The starting design is an antibody Fv, a paired VH and VL, with no clearly defined position on its target, a YabP/YqfC family sporulation protein from Bacillota. All structures and binding effects here are model predictions, so experiments could tell a different story.

Target sequence: MESLVSALELPQDLCLGAAVITALGCRELTIENHKGILEYGPECIRVLSGMCRIKITGCDLVISYFNREAMKIEGRIREIIYE

Starting design: VH: QVQLVQSGAEVKKPGASVKVSCKASGYFNTYYAINWMRQAPGQGLEWMGWILYKDRETTYADKFQGRVTFTLDTSISTAYMELSRLRSDDTAVYYCARSLFSGGVNSSMKWGQGTLVTVSS VL: DVVMTQSPLSLPVTLGQPASISCRSSQSLLDSDGDSYLHWYLQKPGQSPQLLIYLASYPYWGVPDRFSGSGSGTDFTLKISRVEAEDVGVYYCMQDFQDSLTFGQGTKLEIK

Computed backbone of the complex, before any changes:
């Protein structure tokens, strides 16, 4: 992947520093390249991402996976808001 | 709403042990860790270590290794810190704080109210 | 363990004047994305610590813009452009890189 980025002359900072959000319907959300959690509860989770904050709202929200590289949020997701 | 409630103040003699409890209310997550800190009168904060909910793995700061034990009773949502062979310089306010373990800013860290432990002859 | 060293440890400041606090870590706090896991907290009298700056330079929600952080890797600075009475307390740098937390010794900011 790095060789492809170099071949296209894309800025690596933009490709490597951005949070990547993957939603599987309204039930599952994966956030990669996060910078941590500001707020965590069953109706609201606030995630840090570089230059912005990501607010997730819903019901029965739980972080089902969490490490330095990624997190997974499960529950009934209603909103994903960049703050 | 109160997140972490600690046991009350204690007075101990040198050589004794103290066990401070920390009851976490509200939402549970297996990726939580309970951190323990202390602050002696007029001094800064000292991290004593943490215990992870997921597998009860403990990490103790070097200064406290061999004297401190962290445990969890998940049936009552309560963490414990036991410090043995107390000395007068262990007099401090002891705090528990709940965070998510590893990987970033712990601004979701919630602190208990603190427990004063006084060690005097 | 990662050792965090703050200076100064005591910082008397006249109201309205700038203040600067430095923090040095014994090991690099820099991750592969270029972020340093160094955070600044303020503990006001009788309160638990509150977050001011995270990842060296990002202000936490609601923190006044007179607070700014800078630095990378091992050397970090917190600046207050214009000290106000509410800024009194003890300032800590804190690292949470890897599987440990370490606080600096604290810098007591007082109005002289």

Residues are numbered sequentially along each chain. Each variant is made from, and compared with, the best design so far, called the template.

## VL Tyr58→Arg

This substitution puts a positive charge in CDR-L2, replacing a tyrosine with no reliably known partners. All told, the variant is predicted to bind the target more weakly. Its placement is also uncertain, so contacts cannot explain the loss, and the starting design remains the template.

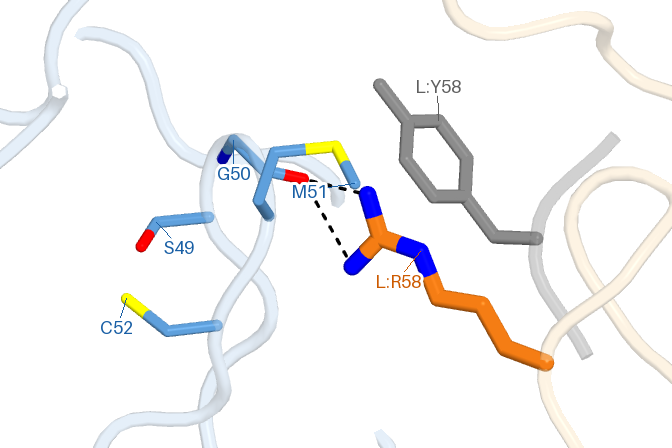
VL Tyr58→Arg, with the old side chain in gray, the new one in orange, and target Ser49, Gly50, Met51 and Cys52 in blue. Here and below, any dashes link polar atoms that lie close in one sampled model; the text goes by what most predictions agree on, which may be fewer bonds.

## VH Gly103→Tyr with VL Leu55→Asp and Tyr58→Asn

CDR-H3 gains a ring while two CDR-L2 residues become more polar, all at positions with undefined contacts. The combination weakens predicted binding and is set aside. No dependable pose emerges, and the three effects cannot be separated.

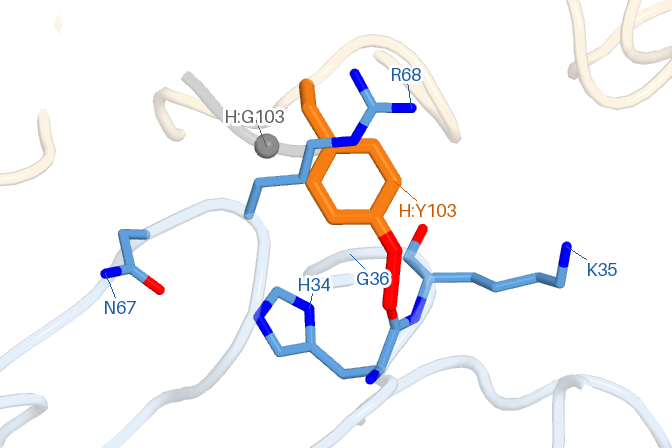
VH Gly103→Tyr with target His34, Lys35, Gly36, Asn67 and Arg68.

## VH Ser108→Phe

A small CDR-H3 serine, its partners unresolved, becomes a bulky aromatic. The computed binding call is a loss, so serine stays. Phenylalanine lacks serine's hydrogen-bonding hydroxyl, but the complex is too uncertain to show whether that matters here.

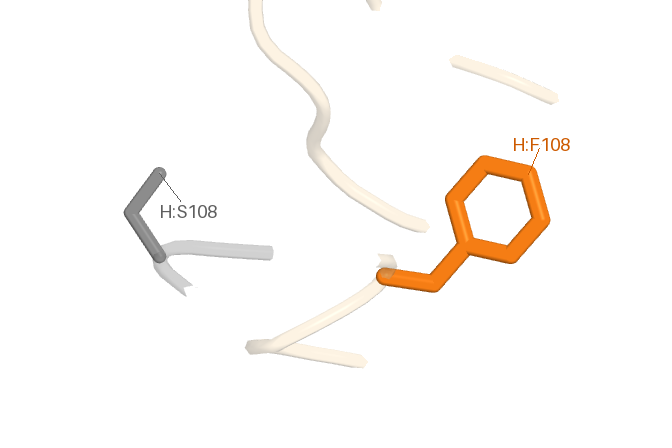
VH Ser108→Phe, with the old binder laid onto the new pose and no target residue close enough to draw.

## VH Val105→Tyr

Tyrosine replaces a compact CDR-H3 valine that has no assignable contacts. This variant is expected to bind more weakly, and valine is kept. The Fv still lacks a settled position, leaving the cause open.

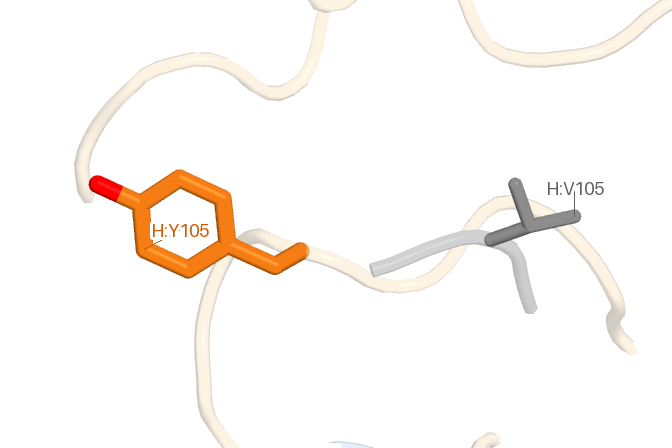
VH Val105→Tyr, with the old binder overlaid on the new pose and no target residue within drawing range.

## VH Phe101→Leu, Gly103→Leu and Ser108→Asn

These substitutions redistribute bulk along CDR-H3, whose fit to the target is undefined. Together they weaken modelled binding, and none is retained. The resulting pose is too doubtful to implicate any one of them.

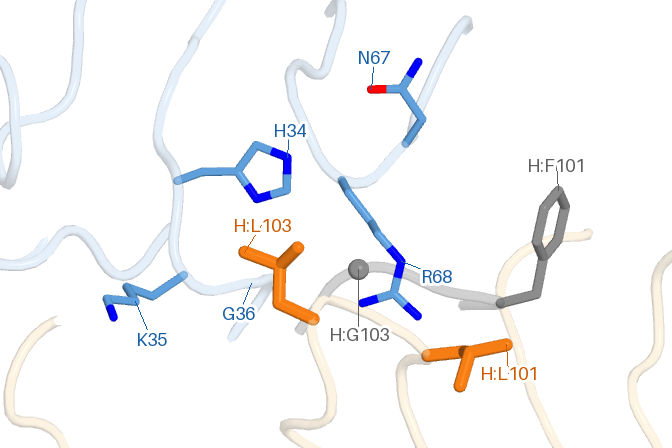
VH Gly103→Leu and Phe101→Leu with target His34, Lys35, Gly36, Asn67 and Arg68.

## VH Phe101→Arg

Here a CDR-H3 ring with no established partner gives way to a long, charged side chain. The predicted call is a loss, and the template stands. There is no trustworthy interface from which to read a reason.

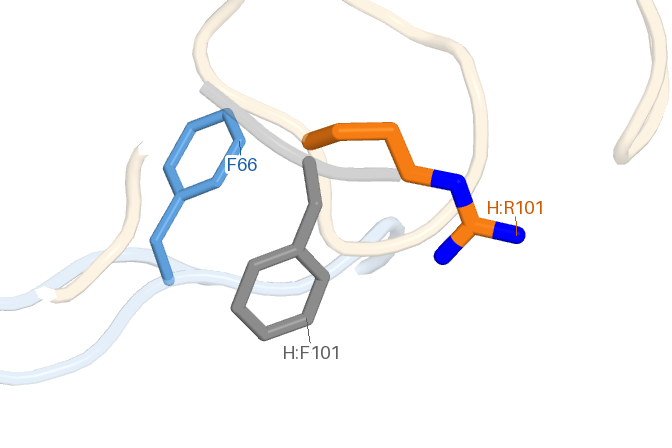
VH Phe101→Arg with target Phe66.

## VH Ser102→Gly and Gly104→Ala with VL Tyr60→Glu

The VH changes shift where CDR-H3 is most flexible, while CDR-L2 trades a ring for an acid. None of the old residues has defined contacts. Overall, the variant is predicted to bind more weakly and is dropped. Its docking remains ambiguous, as does the cause.

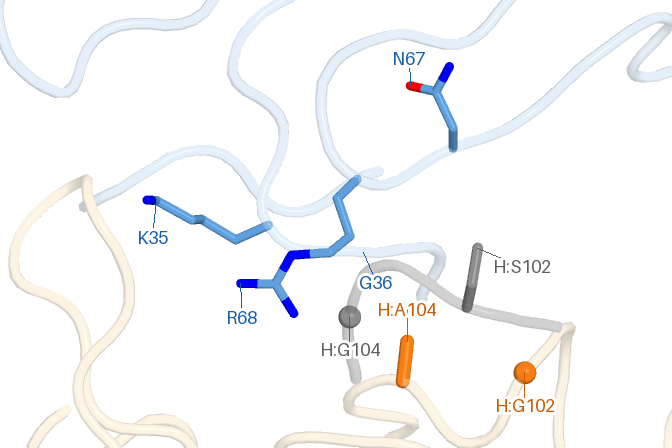
VH Ser102→Gly and Gly104→Ala with target Lys35, Gly36, Asn67 and Arg68.

## VL Tyr54→Glu

A framework tyrosine beside CDR-L2, also without assignable partners, becomes glutamate. The substitution weakens computed binding, so tyrosine stays. Losing aromatic surface could be responsible, though no reliable pose supports that reading.

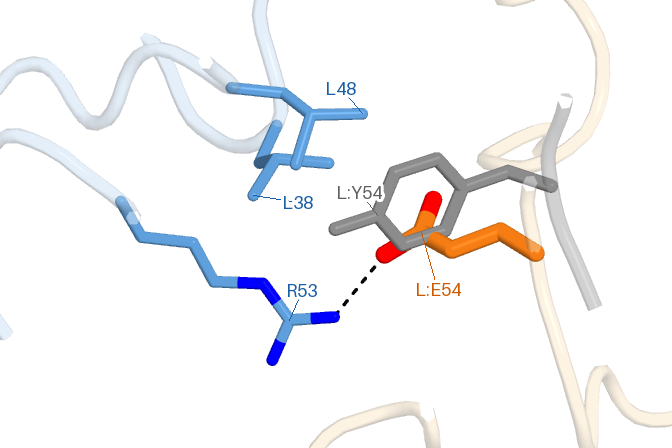
VL Tyr54→Glu with target Leu38, Leu48 and Arg53.

## VH Leu100→Phe

A CDR-H3 leucine with unresolved contacts becomes a larger, flatter hydrophobic residue. The predicted binding call is a large gain, and this variant becomes the template.

The Fv now has a well-defined pose, with VH Phe100 nestled against target Ile37, Tyr40, Ile63 and Phe66. These strand residues form a patch of aliphatic and aromatic side chains. A phenyl ring probably spans it better than leucine can, giving the loop an anchor.

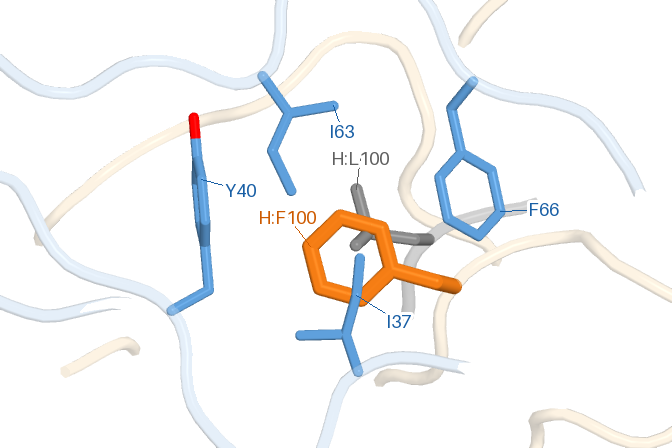
VH Leu100→Phe with target Ile37, Tyr40, Ile63 and Phe66.

## VH Tyr53→Val, Asp55→Asn and Phe101→Arg

VH Tyr53 and Asp55 in CDR-H2 make no consistent contact with the target, and VH Phe101 only grazes target Phe66. All told, the variant is predicted to bind more strongly, and all three substitutions enter the template.

The new residues touch as little as the old ones, but the surrounding interface shifts. VH Ser102 gains a hydrogen bond to the backbone of target Phe66, VL Asp31 forms a salt bridge with target Arg68, and VL Tyr58 meets target Lys35. Meanwhile, VH Tyr27 leaves target Tyr40, Gly41 and Pro42. The benefit seems indirect and cannot be assigned to one substitution, especially as VH Phe101→Arg alone fares worse in the starting design.

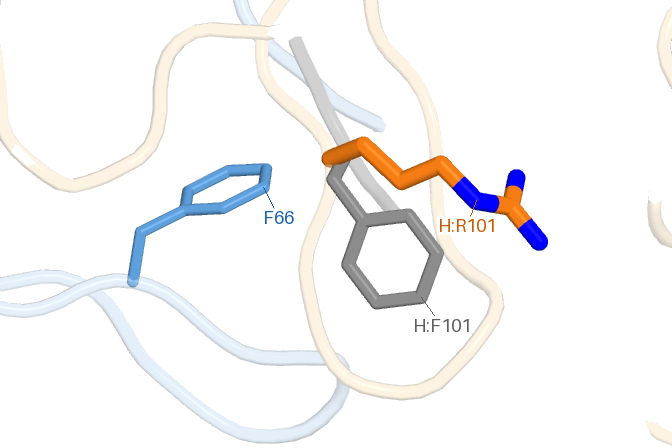
VH Phe101→Arg with target Phe66.

## VH Tyr31→Ile, Ser102→Val and Asn106→Phe

VH Tyr31 in CDR-H1 rests on target Tyr65 and Phe66. In CDR-H3, Ser102 touches that same Phe66 and bonds to its backbone, while Asn106 just brushes it. The three substitutions sharply weaken predicted binding and are discarded.

VH Phe106 reaches target Leu38 and Leu48, and its backbone bonds to those of target Lys35 and Ile37. VH Ile31 trades target Tyr65 for Ile63, but VH Val102 has no lasting contact and VH Phe100 loses target Ile63. The salt bridge from VL Asp31 to target Arg68 disappears as one forms from VL Asp33 to target Lys35. The new contacts apparently fail to repay the disruption of the old ones.

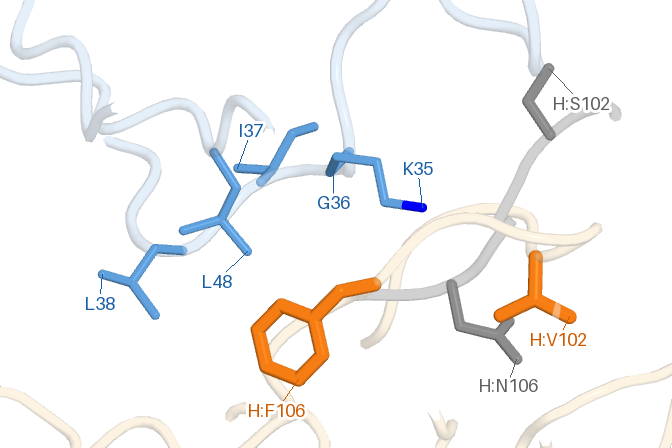
VH Asn106→Phe and Ser102→Val, with the old binder laid onto the new pose, beside target Lys35, Gly36, Ile37, Leu38 and Leu48.

## VH Asn29→Val

VH Asn29 in CDR-H1 hydrogen-bonds to target Tyr40 and to the backbone of target Ile63. The computed call for valine is a large loss, so asparagine stays. The variant no longer has a dependable pose. Valine's side chain cannot make either bond, which suggests that these polar links help locate the Fv.

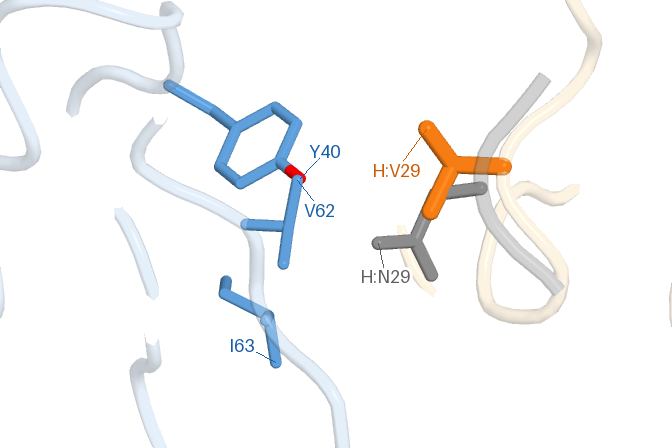
VH Asn29→Val with target Tyr40, Val62 and Ile63.

## VH Tyr32→Phe

This substitution removes the hydroxyl from a CDR-H1 ring lying against target Tyr40. The variant is expected to bind more strongly and becomes the template.

VH Phe32 keeps that contact. Elsewhere, VL Trp61 gains packing against target Leu38 and Arg53 and a hydrogen bond to target Glu83. The ring seems sufficient locally, and dropping the hydroxyl may let the Fv settle so that CDR-L2 engages more fully.

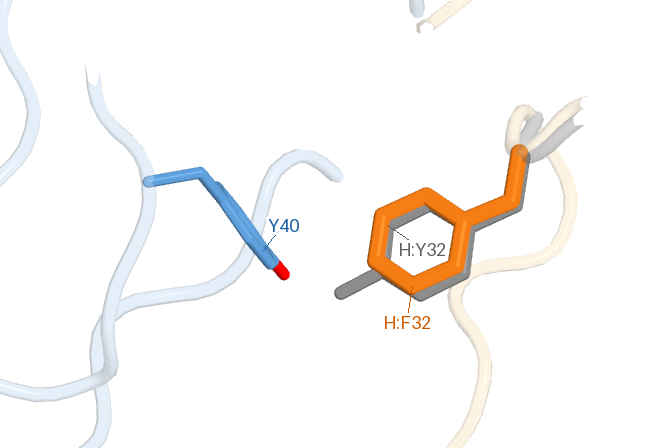
VH Tyr32→Phe with target Tyr40.

## VH Phe100→Leu

Leucine returns in place of the ring that contacts target Ile37, Tyr40, Ile63 and Phe66. The substitution greatly weakens modelled binding, and phenylalanine is retained.

VH Leu100 still meets target Ile37 and Tyr40 but misses Ile63 and Phe66. A new bond between the backbones of VH Ser108 and target Ile37 does not compensate. This supports the idea that the anchor must cover both sides of the patch.

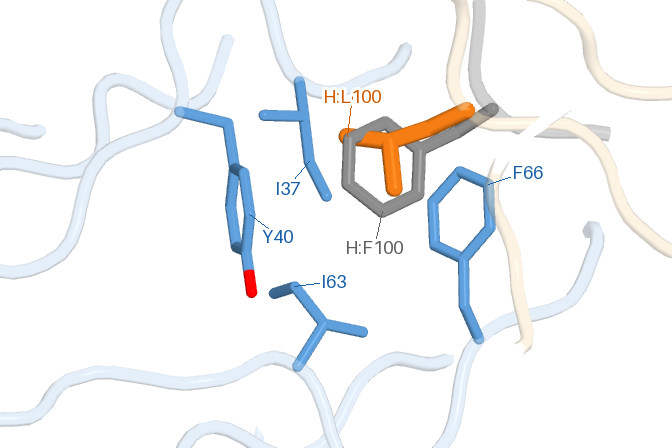
VH Phe100→Leu with target Ile37, Tyr40, Ile63 and Phe66.

## VL Leu55→Arg

VL Leu55 in CDR-L2 leans against target Lys35. The predicted call for arginine is essentially no change, and the template keeps leucine.

VL Arg55 preserves the packing and adds a hydrogen bond to the lysine's backbone. The cost of shedding water or bringing positive charges together may cancel that bond's benefit.

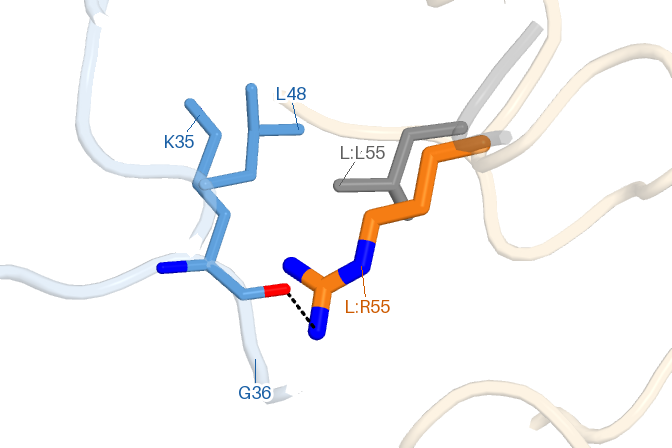
VL Leu55→Arg with target Lys35, Gly36 and Leu48.

## VH Tyr31→Arg and Ser108→Thr with VL Ser32→Asp

VH Tyr31 lies against target Tyr65 and Phe66, VH Ser108 bonds to the backbone of target Ile37 and touches Leu38, and VL Ser32 has no regular partner. All told, the variant is predicted to bind far more weakly and is not kept.

Its position on the target becomes uncertain. Lost aromatic packing or crowding by threonine's methyl group could contribute, but neither is tested alone.

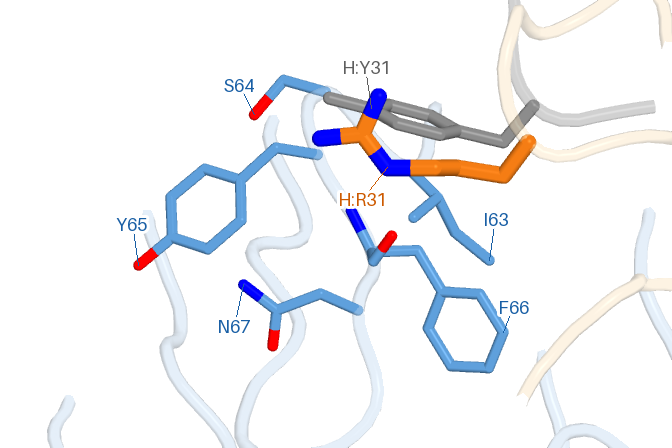
VH Tyr31→Arg with target Ile63, Ser64, Tyr65, Phe66 and Asn67.

## VH Asn29→Asp

An acid of nearly identical shape replaces the amide linking target Tyr40 and the Ile63 backbone. The substitution severely weakens predicted binding, leaving the template unchanged.

VH Asp29 bonds to and rests against target Tyr40, but the Ile63 link is gone. Asparagine can donate a hydrogen bond to a backbone carbonyl, whereas the side chains of charged aspartate and valine cannot. A missing donor would explain both losses at this position.

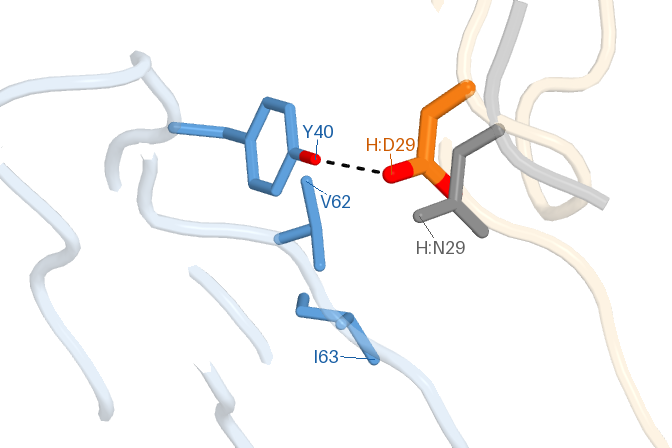
VH Asn29→Asp with target Tyr40, Val62 and Ile63.

## What the target wants

The best design carries VH Tyr32→Phe, Tyr53→Val, Asp55→Asn, Leu100→Phe and Phe101→Arg, with VL unchanged. It has a confidently modelled interface and is predicted to bind far better than the start.

Best design: VH: QVQLVQSGAEVKKPGASVKVSCKASGYFNTYFAINWMRQAPGQGLEWMGWILVKNRETTYADKFQGRVTFTLDTSISTAYMELSRLRSDDTAVYYCARSFRSGGVNSSMKWGQGTLVTVSS VL: DVVMTQSPLSLPVTLGQPASISCRSSQSLLDSDGDSYLHWYLQKPGQSPQLLIYLASYPYWGVPDRFSGSGSGTDFTLKISRVEAEDVGVYYCMQDFQDSLTFGQGTKLEIK

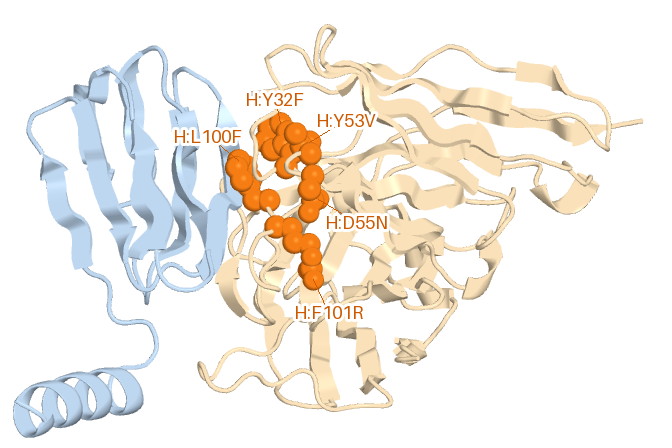
The whole complex, with the target in pale blue, the binder in pale orange, and side chains that differ from the start as orange spheres.

The predictions most clearly favor phenylalanine at VH 100, spanning target Ile37, Tyr40, Ile63 and Phe66, and asparagine at VH 29, bonding to target Tyr40 and the Ile63 backbone. They also prefer phenylalanine to tyrosine at VH 32, beside target Tyr40.

Other preferences rest mainly on modelled contacts and combined substitutions. They point to an aromatic at VH 31 against target Tyr65 and Phe66, and small hydroxyl side chains at VH 102 and 108 for the target's backbone. VL Tyr54, Tyr58, Tyr60 and Trp61 cover the area around target Leu38 and Leu48. Acids meet the positive charges, with VL Asp31 and Asp33 at target Arg68 and VL Asp35 at target Lys35. VL 55 accepts leucine or arginine.

The predictions argue against shrinking the VH 100 anchor to leucine, removing the donor at VH 29, or trading the established contacts around target Phe66 for new ones elsewhere.